# Editing a minibinder against a DnaA-like protein

The target was a DnaA-like protein from Hyphomicrobiales.

Target sequence: MNIYSEDDRHRLMLTCCYSAVARHFSHLSLEDIIDPPNDLLDAALARQCALTMMRDYFDVPARRIAKITDRNVGRIKQTMWKVNLRRDCTVFDRAYHKMGLRALALYGQAYGKAEAEAA

Starting binder sequence: MKKLTLEEMLKIIKKYFEVKVVIGGKKVKLEELIEQMLKHAKNGEIVLQIFPNPNGNFEATVTTEELTVAAPLIPKSEEVKEEVLKFIEEQLNQ

Modelled complex:
Amino acid sequence: MNIYSEDDRHRLMLTCCYSAVARHFSHLSLEDIIDPPNDLLDAALARQCALTMMRDYFDVPARRIAKITDRNVGRIKQTMWKVNLRRDCTVFDRAYHKMGLRALALYGQAYGKAEAEAA
Amino acid sequence: MKKLTLEEMLKIIKKYFEVKVVIGGKKVKLEELIEQMLKHAKNGEIVLQIFPNPNGNFEATVTTEELTVAAPLIPKSEEVKEEVLKFIEEQLNQ
């Protein structure tokens, strides 16, 4: 991982988001969250949360998320809107926030390790 | 508009929707899933949310502080589908 590459940093952030949501959606495999089967709605929701956390906790704009994931920008924006509607419920919002904070912590740890290794 | 209890919501869901909950490859009843999720929620809070899908069906999401699970809700008739979509649109436009 090249810590001086913006794309590599954004991909690491996304990996941390996937890992964080996998802990909360603990009945799902990481593979199913990253590439949800058509019939696994909760795997799709977990992926939607991870993509939305990229904006909400890492300030990555939807256009960059779409590029990294090879997806349509309009679909990414629709995903973000749907996840944020769910956050109107305080129970879900607190769970989402916990996932976001975990993703930030995971990224800080992974970035610090990569930085030390590049030294 | 009247808030529904979790028990009232479950009765409505069972009456008007087909529900398929699969955890670890095993079918689970929604009521049993909710009971198990509540046992592991230290704060005793649980929420059920219903959202539309682009294909004209719905999804139920059950969330506690520790876990989120989603399951498809298939309306038993087109009339149920139209009524639920109208209700959701009215909530979003208020």

All structures and outcomes here were predicted by computer, and none was checked by experiment.

1. The first design combined p.Glu59His and p.Thr61Ile on the binder's third strand, where Glu59 had formed a salt bridge with target Arg86 and Thr61 a hydrogen bond to it. Predicted binding stayed about the same, so the starting binder remained the current lead. His59 now rested against target Leu41 and Ile61 against target Leu45, while binder Gln49 lost its hydrogen bond to the Arg86 backbone. New nonpolar contacts may have offset the lost polar ones.

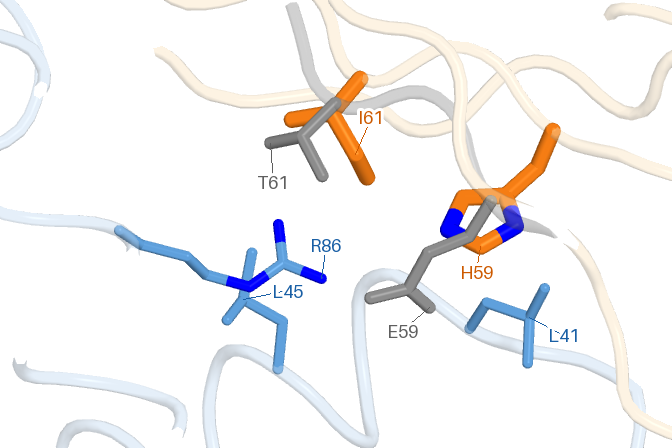
The edits p.Glu59His and p.Thr61Ile, with old side chains in gray, new ones in orange, and target Leu41, Leu45 and Arg86 in blue. These views use one predicted model apiece and draw its polar contacts as dashes; the description keeps to bonds found in a majority of the models.

2. Next came p.Phe51Trp and p.Ala70Val. On the second strand, Phe51 had lain against target Leu85 and Arg86; on the fourth, Ala70 had touched target Leu41 and Asp42. The modelled interface improved, and this design became the current lead. Both new residues kept those partners, and Val70 added a backbone hydrogen bond to Asp42. Larger side chains plausibly filled the space more snugly, though neither edit could be credited alone.

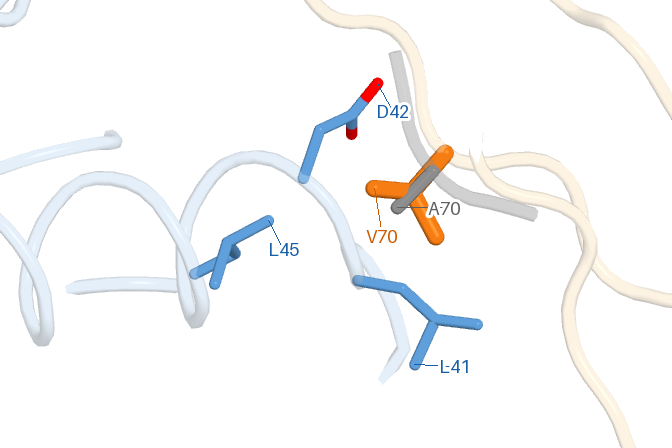
The p.Ala70Val edit beside target Leu41, Asp42 and Leu45.

3. The edits p.Glu65Val, p.Glu66Lys and p.Leu67Phe changed a stretch whose backbone had hydrogen-bonded to target His24. Glu65 had also formed a salt bridge with target Arg94, and Leu67 had leaned on target Phe25. Predicted binding was weaker. The backbone bonds survived and Phe67 met target His27, but Arg94 lost its salt bridges to binder positions 65 and 45. Removing negative charge beside a basic patch was a possible cause.

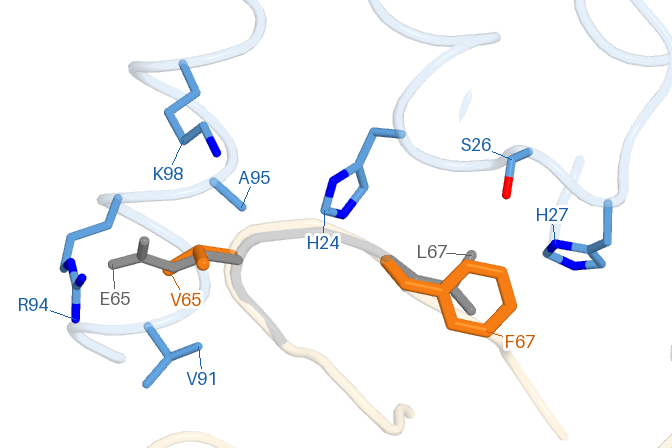
The p.Glu65Val and p.Leu67Phe edits among target residues including His24, His27, Arg94 and Lys98.

4. This design paired p.Val47Ala with p.Asn53Arg on the second strand. Val47 had contacted target Cys89 and Val91, while Asn53 had only grazed target Leu41. Predicted binding grew stronger, and both edits entered the current lead. Ala47 still touched Val91, Arg53 lay against Leu41, and binder Glu66 gained a salt bridge to target Lys98. Arginine's long hydrocarbon stem may have supplied useful reach, or the smaller alanine may have let the strand settle better.

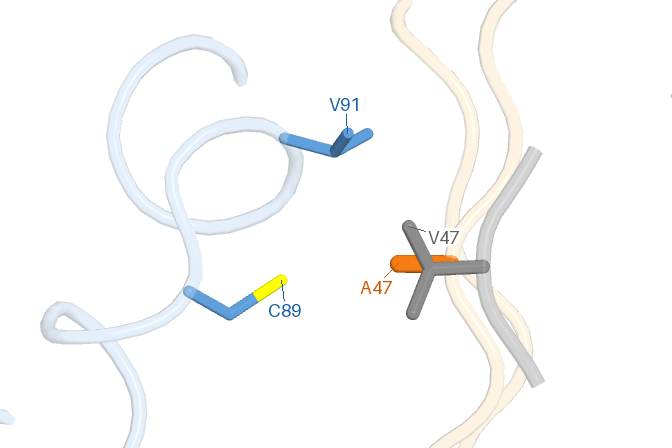
The p.Val47Ala edit with target Cys89 and Val91.

5. The edits p.Trp51Ala, p.Thr64Val and p.Leu67Gln came together. Trp51 had covered target Leu85 and Arg86, Thr64 had brushed target His24, Val91 and Ala95, and Leu67 had touched target Phe25. The modelled interface deteriorated sharply. Val64 stayed peripheral and Gln67 hydrogen-bonded to target His24 and His27, but Ala51 had no lasting contact. Losing the broad aromatic ring was the likeliest cost, since a methyl group covers little surface.

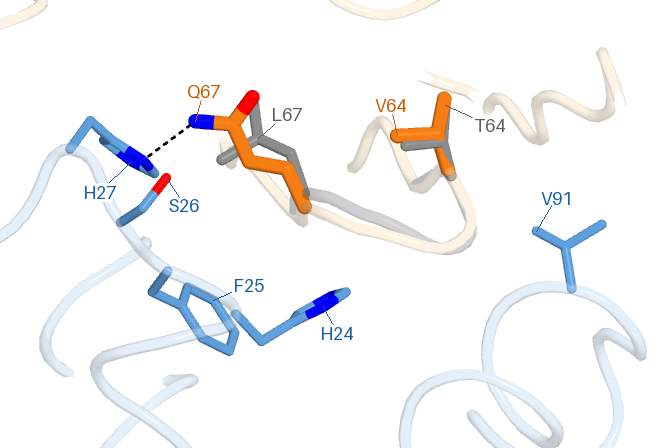
The p.Leu67Gln and p.Thr64Val edits near target His24, Phe25, His27 and Val91.

6. With p.Glu45Asp and p.Val69Thr, the design altered the salt-bridge partner of target Arg94 and a valine at the fringe of target His27 and Asp42. Predicted binding was far weaker. Yet Asp45 kept the salt bridge and Thr69 remained just as marginal, so the contacts did not explain the drop. Aspartate's shorter reach or threonine's added polarity could have mattered.

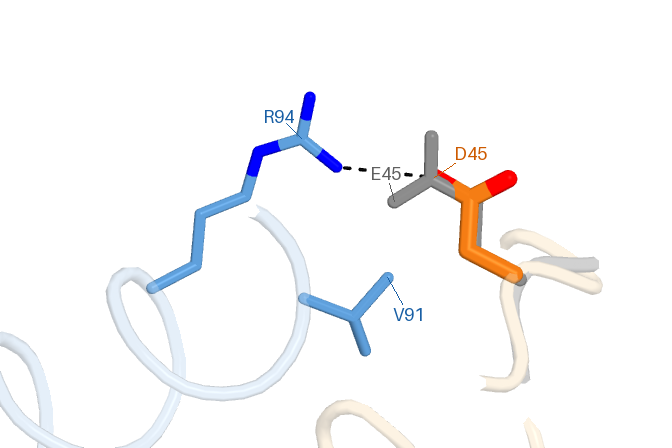
The p.Glu45Asp edit beside target Val91 and Arg94.

7. Another design joined p.Thr64Ile to p.Leu67Ser. Thr64 had skimmed target His24, Val91 and Ala95, and Leu67 had rested on target Phe25. The modelled interface deteriorated. Ile64 made the same faint contacts, while Ser67 exchanged the Phe25 contact for hydrogen bonding with His24. That exchange may have been unfavorable in this particular setting, but the contacts gave no firm explanation.

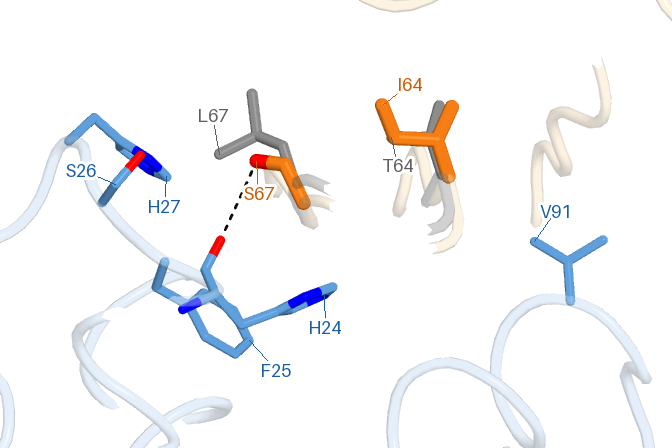
The p.Leu67Ser and p.Thr64Ile edits with target His24, Phe25, His27 and Val91.

8. The pair p.Trp51Ile and p.Thr64Tyr replaced the ring lying on target Leu85 and Arg86 and the threonine loosely adjoining target His24, Val91 and Ala95. Much weaker predicted binding followed. Tyr64 gained no firm contact, and Ile51 left Leu85 and scarcely reached Arg86. Together with design 5, this suggested that position 51 needed the reach and flat face of a ring as well as hydrophobicity, although both designs also changed position 64.

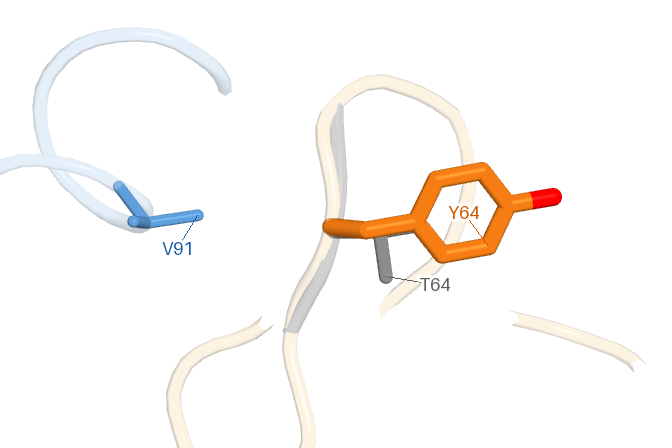
The p.Thr64Tyr edit next to target Val91.

9. This design carried p.Glu66Asp, p.Thr68Val and p.Pro72Arg. Glu66 had paired with target Lys98, Thr68 had hydrogen-bonded to target His24 and touched Phe25, and Pro72 had met target Leu41. The modelled interface held about level, and the current lead stood. Asp66 kept the salt bridge, Val68 lost the side-chain hydrogen bond but still bonded through its backbone, and Arg72 added a hydrogen bond to the backbone of target Asp39. Gains and losses may have cancelled.

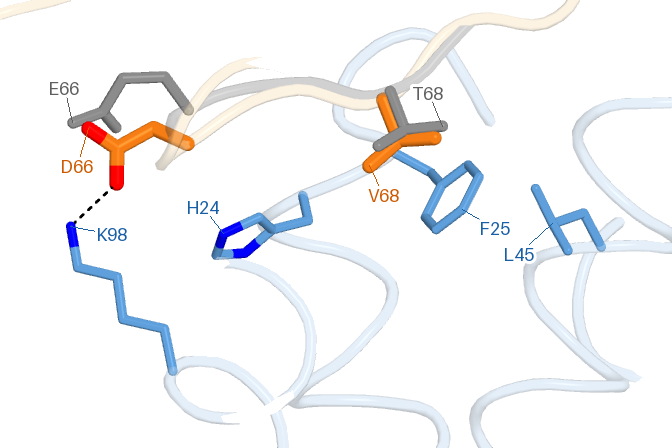
The p.Thr68Val and p.Glu66Asp edits with target His24, Phe25, Leu45 and Lys98.

10. The edits p.Trp51Phe and p.Leu67Lys changed the tryptophan on target Leu85 and Arg86 and the leucine on target Phe25. Predicted binding was essentially unchanged, and neither was adopted. Phe51 still lay against Arg86, while Lys67 touched target His27 and bonded through its backbone to His24. A smaller ring apparently preserved much of what alanine and isoleucine had lost at position 51.

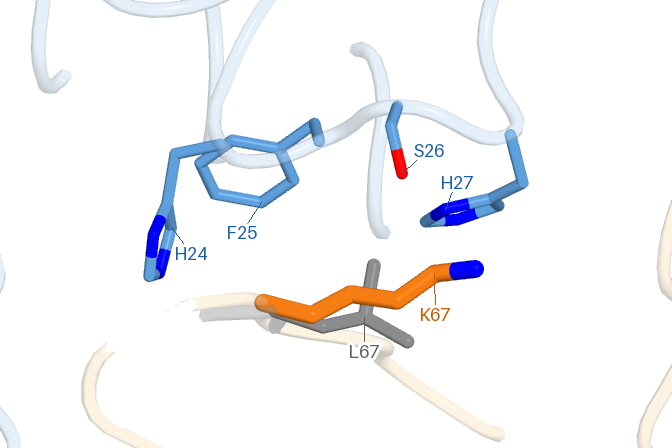
The p.Leu67Lys edit alongside target His24, Phe25, Ser26 and His27.

11. Three strands were edited at once by p.Ala47Ile, p.Glu59Pro and p.Val70Asn. Ala47 had touched target Val91, Glu59 had paired with target Arg86, and Val70 had nestled among target Leu41, Asp42 and Leu45. The modelled interface deteriorated greatly. The binder could not be placed reliably, so its new contacts were unknown. Proline can disrupt a strand, asparagine is a poor match for leucines, and isoleucine might have crowded its site; any of these could have contributed.

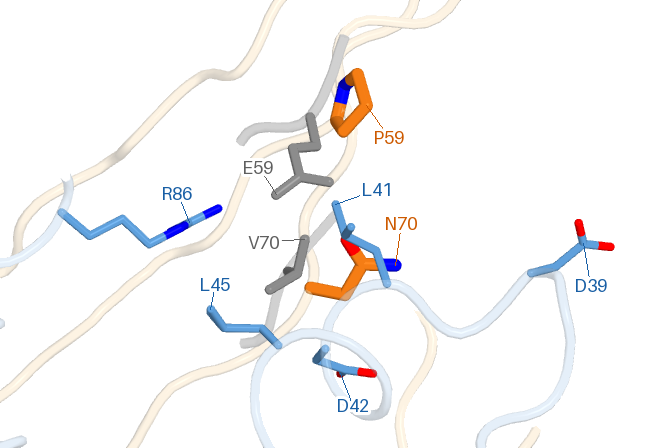
The p.Val70Asn and p.Glu59Pro edits with target residues including Leu41, Asp42, Leu45 and Arg86.

12. Two loop edits followed, p.Lys3Glu and p.Glu65Ile. Lys3 had made no consistent contact, and Glu65 in the current lead had only brushed target His24 and Lys98. There was little change in predicted binding, and the current lead was retained. Glu3 stayed off the interface, while Ile65 lay against target Arg94 and Lys98. An acid at position 65 therefore seemed dispensable here.

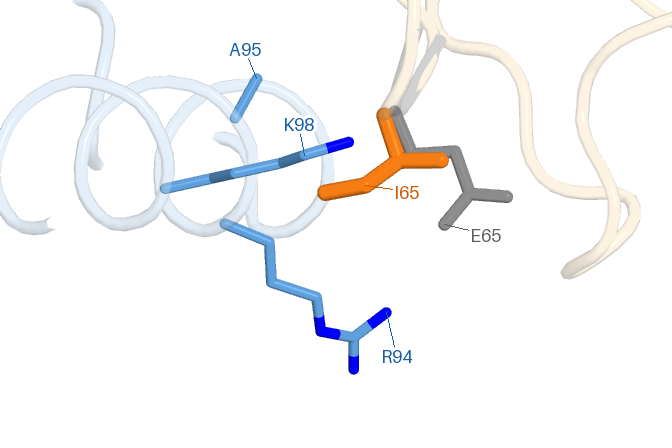
The p.Glu65Ile edit near target Arg94, Ala95 and Lys98.

13. The next pair was p.Arg53Met and p.Thr63Leu. Arg53 had contacted target Leu41, and Thr63 had sat against target Val91 and Phe92. Predicted binding weakened. Both replacements kept those partners, and binder Glu65 even gained a salt bridge to target Arg94, so no lost contact accounted for the result. Leucine may have fitted less well than the compact, strand-favoring threonine, or the charge of Arg53 may have been useful.

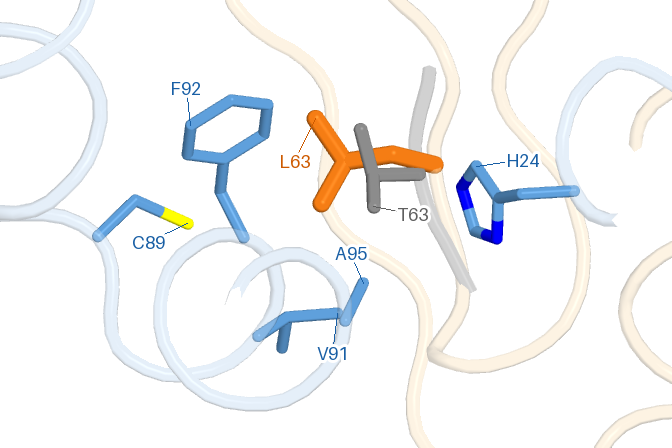
The p.Thr63Leu edit among target His24, Cys89, Val91, Phe92 and Ala95.

14. This design brought together p.Thr61Ile, p.Leu67Ser and p.Pro72Gln. Thr61 had hydrogen-bonded to target Arg86, Leu67 had touched target Phe25, and Pro72 had met target Leu41. The modelled interface improved, making this the current lead. Ile61 lay against target Leu45 and Arg86, Ser67 and binder Glu66 made backbone hydrogen bonds to target His24, and Gln72 stayed on Leu41. Binder Gln49 also regained its bond to the Arg86 backbone. Unlike design 1, this one added Ile61 while keeping the Glu59 salt bridge, which may have helped, as might removing proline from a strand. Ser67 had also appeared in design 7, so its own effect remained unclear.

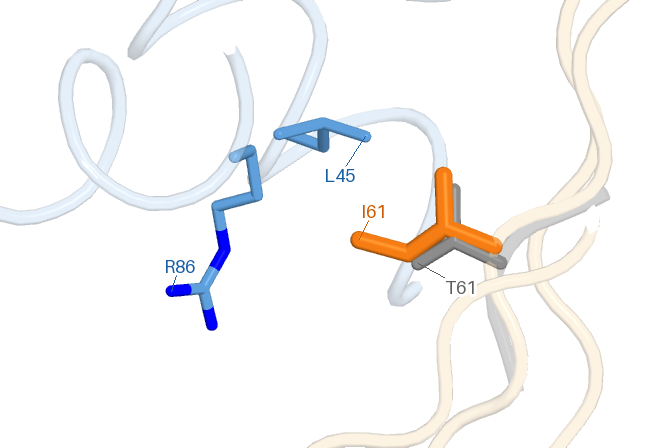
The p.Thr61Ile edit with target Leu45 and Arg86.

15. The edits p.Lys20Arg and p.Val21Ile fell on the first strand and the adjoining loop, where neither old residue had steadily touched the target. Predicted binding remained much as before, and the edits were left behind. The new residues also lacked stable target contacts, which probably explained why these conservative swaps mattered so little.

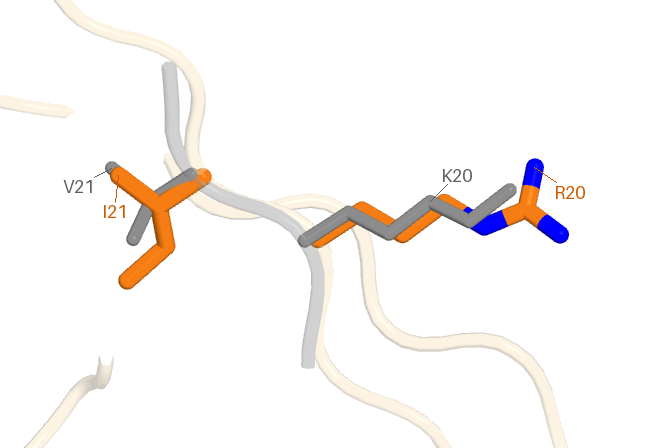
The p.Lys20Arg and p.Val21Ile edits, with no target residue near enough to draw.

16. In the design with p.Ile23Val and p.Thr64Ile, the old isoleucine had contacted target His27 and the old threonine had grazed target His24, Val91 and Ala95. The modelled interface was comparable to that of the current lead, which stayed in place. Both replacements kept their contacts, and target Lys98 switched its salt bridge from binder Glu66 to Glu65. The neighboring acids seemed able to stand in for each other.

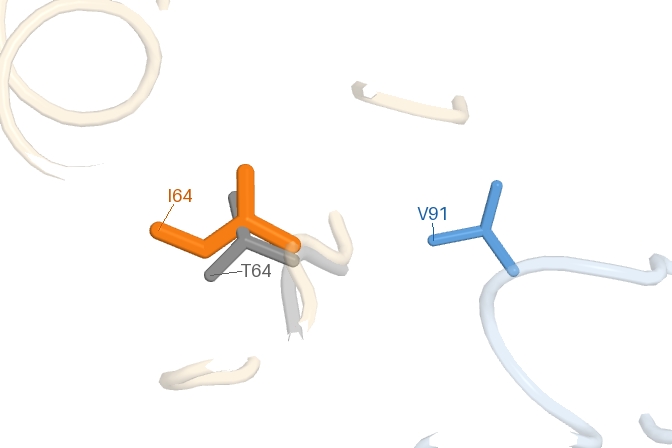
The p.Thr64Ile edit beside target Val91.

17. Next were p.Trp51Tyr and p.Thr63Ser. Trp51 had covered target Leu85 and Arg86, while Thr63 had touched target Val91 and Phe92. Predicted binding hardly moved, and the current lead was kept. Tyr51 retained both partners, again suggesting that different aromatic rings could serve there. Ser63 held only Phe92, a loss perhaps balanced by new salt bridges from binder Glu65 to target Arg94 and Lys98.

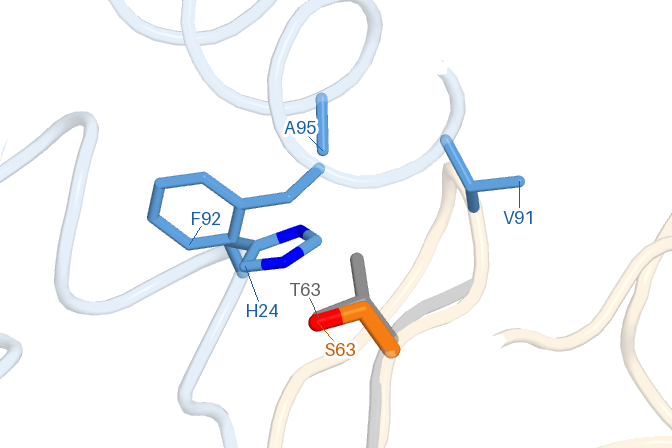
The p.Thr63Ser edit with target His24, Val91, Phe92 and Ala95.

18. The edits p.Arg53Lys and p.Thr64Ile replaced the arginine on target Leu41 and the threonine at the edge of target His24, Val91 and Ala95. With the modelled interface about the same, neither was carried forward. Lys53 still reached Leu41, and Ile64 remained peripheral. Lysine shares arginine's long stem and positive charge, which probably made it an adequate substitute.

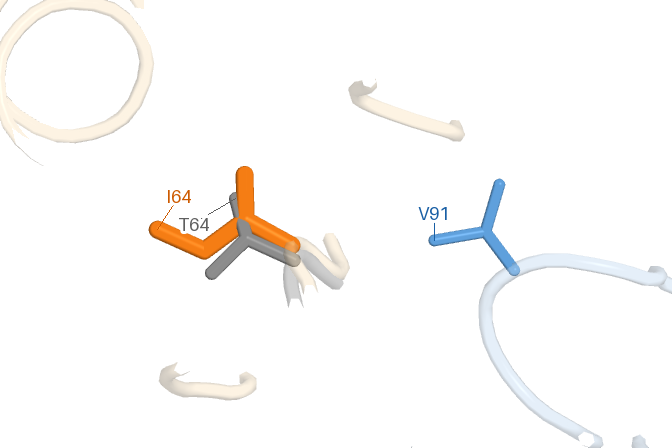
Target Val91 and the p.Thr64Ile edit in close-up.

19. This design combined p.Glu45Leu and p.Val70Phe. Glu45 had formed a salt bridge with target Arg94, and Val70 had sat among target Leu41, Asp42 and Leu45. Predicted binding fell steeply. The binder's new leucine made only glancing contact with target Val91 and Arg94, while Phe70 kept the valine's partners. The missing salt bridge, a ring too bulky for the site, or both could have been responsible.

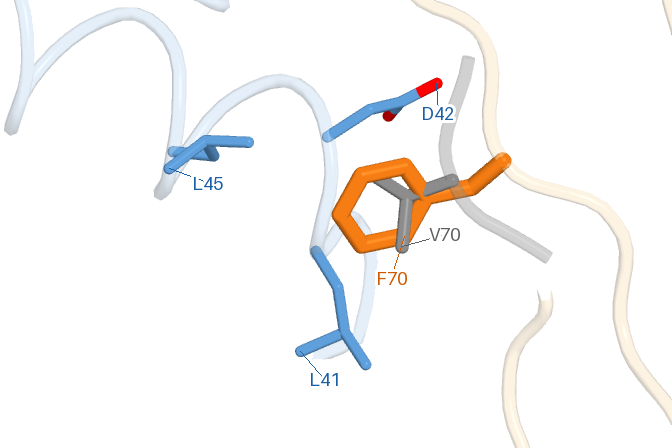
The p.Val70Phe edit against target Leu41, Asp42 and Leu45.

Design 14 was the best overall, with a confidently modelled interface and far stronger predicted binding than the starting binder. It carried p.Val47Ala, p.Phe51Trp, p.Asn53Arg, p.Thr61Ile, p.Leu67Ser, p.Ala70Val and p.Pro72Gln.

Final binder sequence: MKKLTLEEMLKIIKKYFEVKVVIGGKKVKLEELIEQMLKHAKNGEIALQIWPRPNGNFEAIVTTEESTVVAQLIPKSEEVKEEVLKFIEEQLNQ

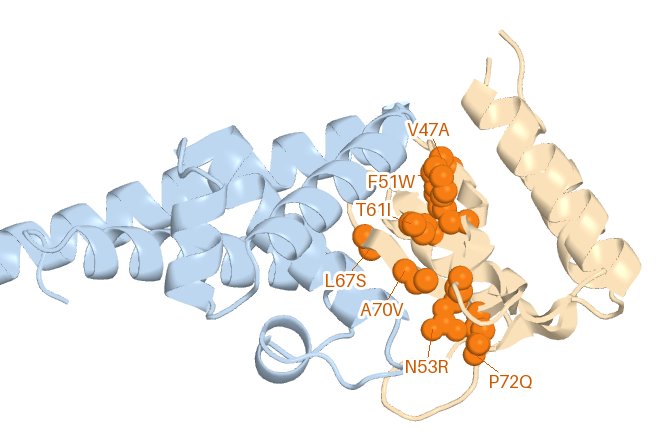
The final complex, with the target in pale blue, the binder in pale orange, and side chains that differ from the start as orange spheres.

The predictions favored a binder whose strands laid well-fitted nonpolar groups on the target, supported by salt bridges. Because edits always came in groups, each preference is an inference. The best supported was an aromatic ring at binder position 51, facing target Leu85 and Arg86, where tryptophan, tyrosine and phenylalanine all served. Around target Leu41 and Leu45, the favored binder had valine at 70, isoleucine at 61 and a long basic residue at 53. Near target Val91 and Phe92, it had compact residues, Ala47 and Thr63.

Among polar contacts, the favored design kept binder Glu45 on target Arg94, binder Glu59 and Gln49 on target Arg86, and a loop acid on target Lys98. Binder positions 66 to 68 held target His24 largely through their backbone, and some side-chain changes there were tolerated. The predictions argued against alanine or isoleucine at 51 and, less separably, against replacing Glu45, putting asparagine or phenylalanine at 70, enlarging 47 or 63, placing proline at 59, or removing the acids at 65 and 66 together.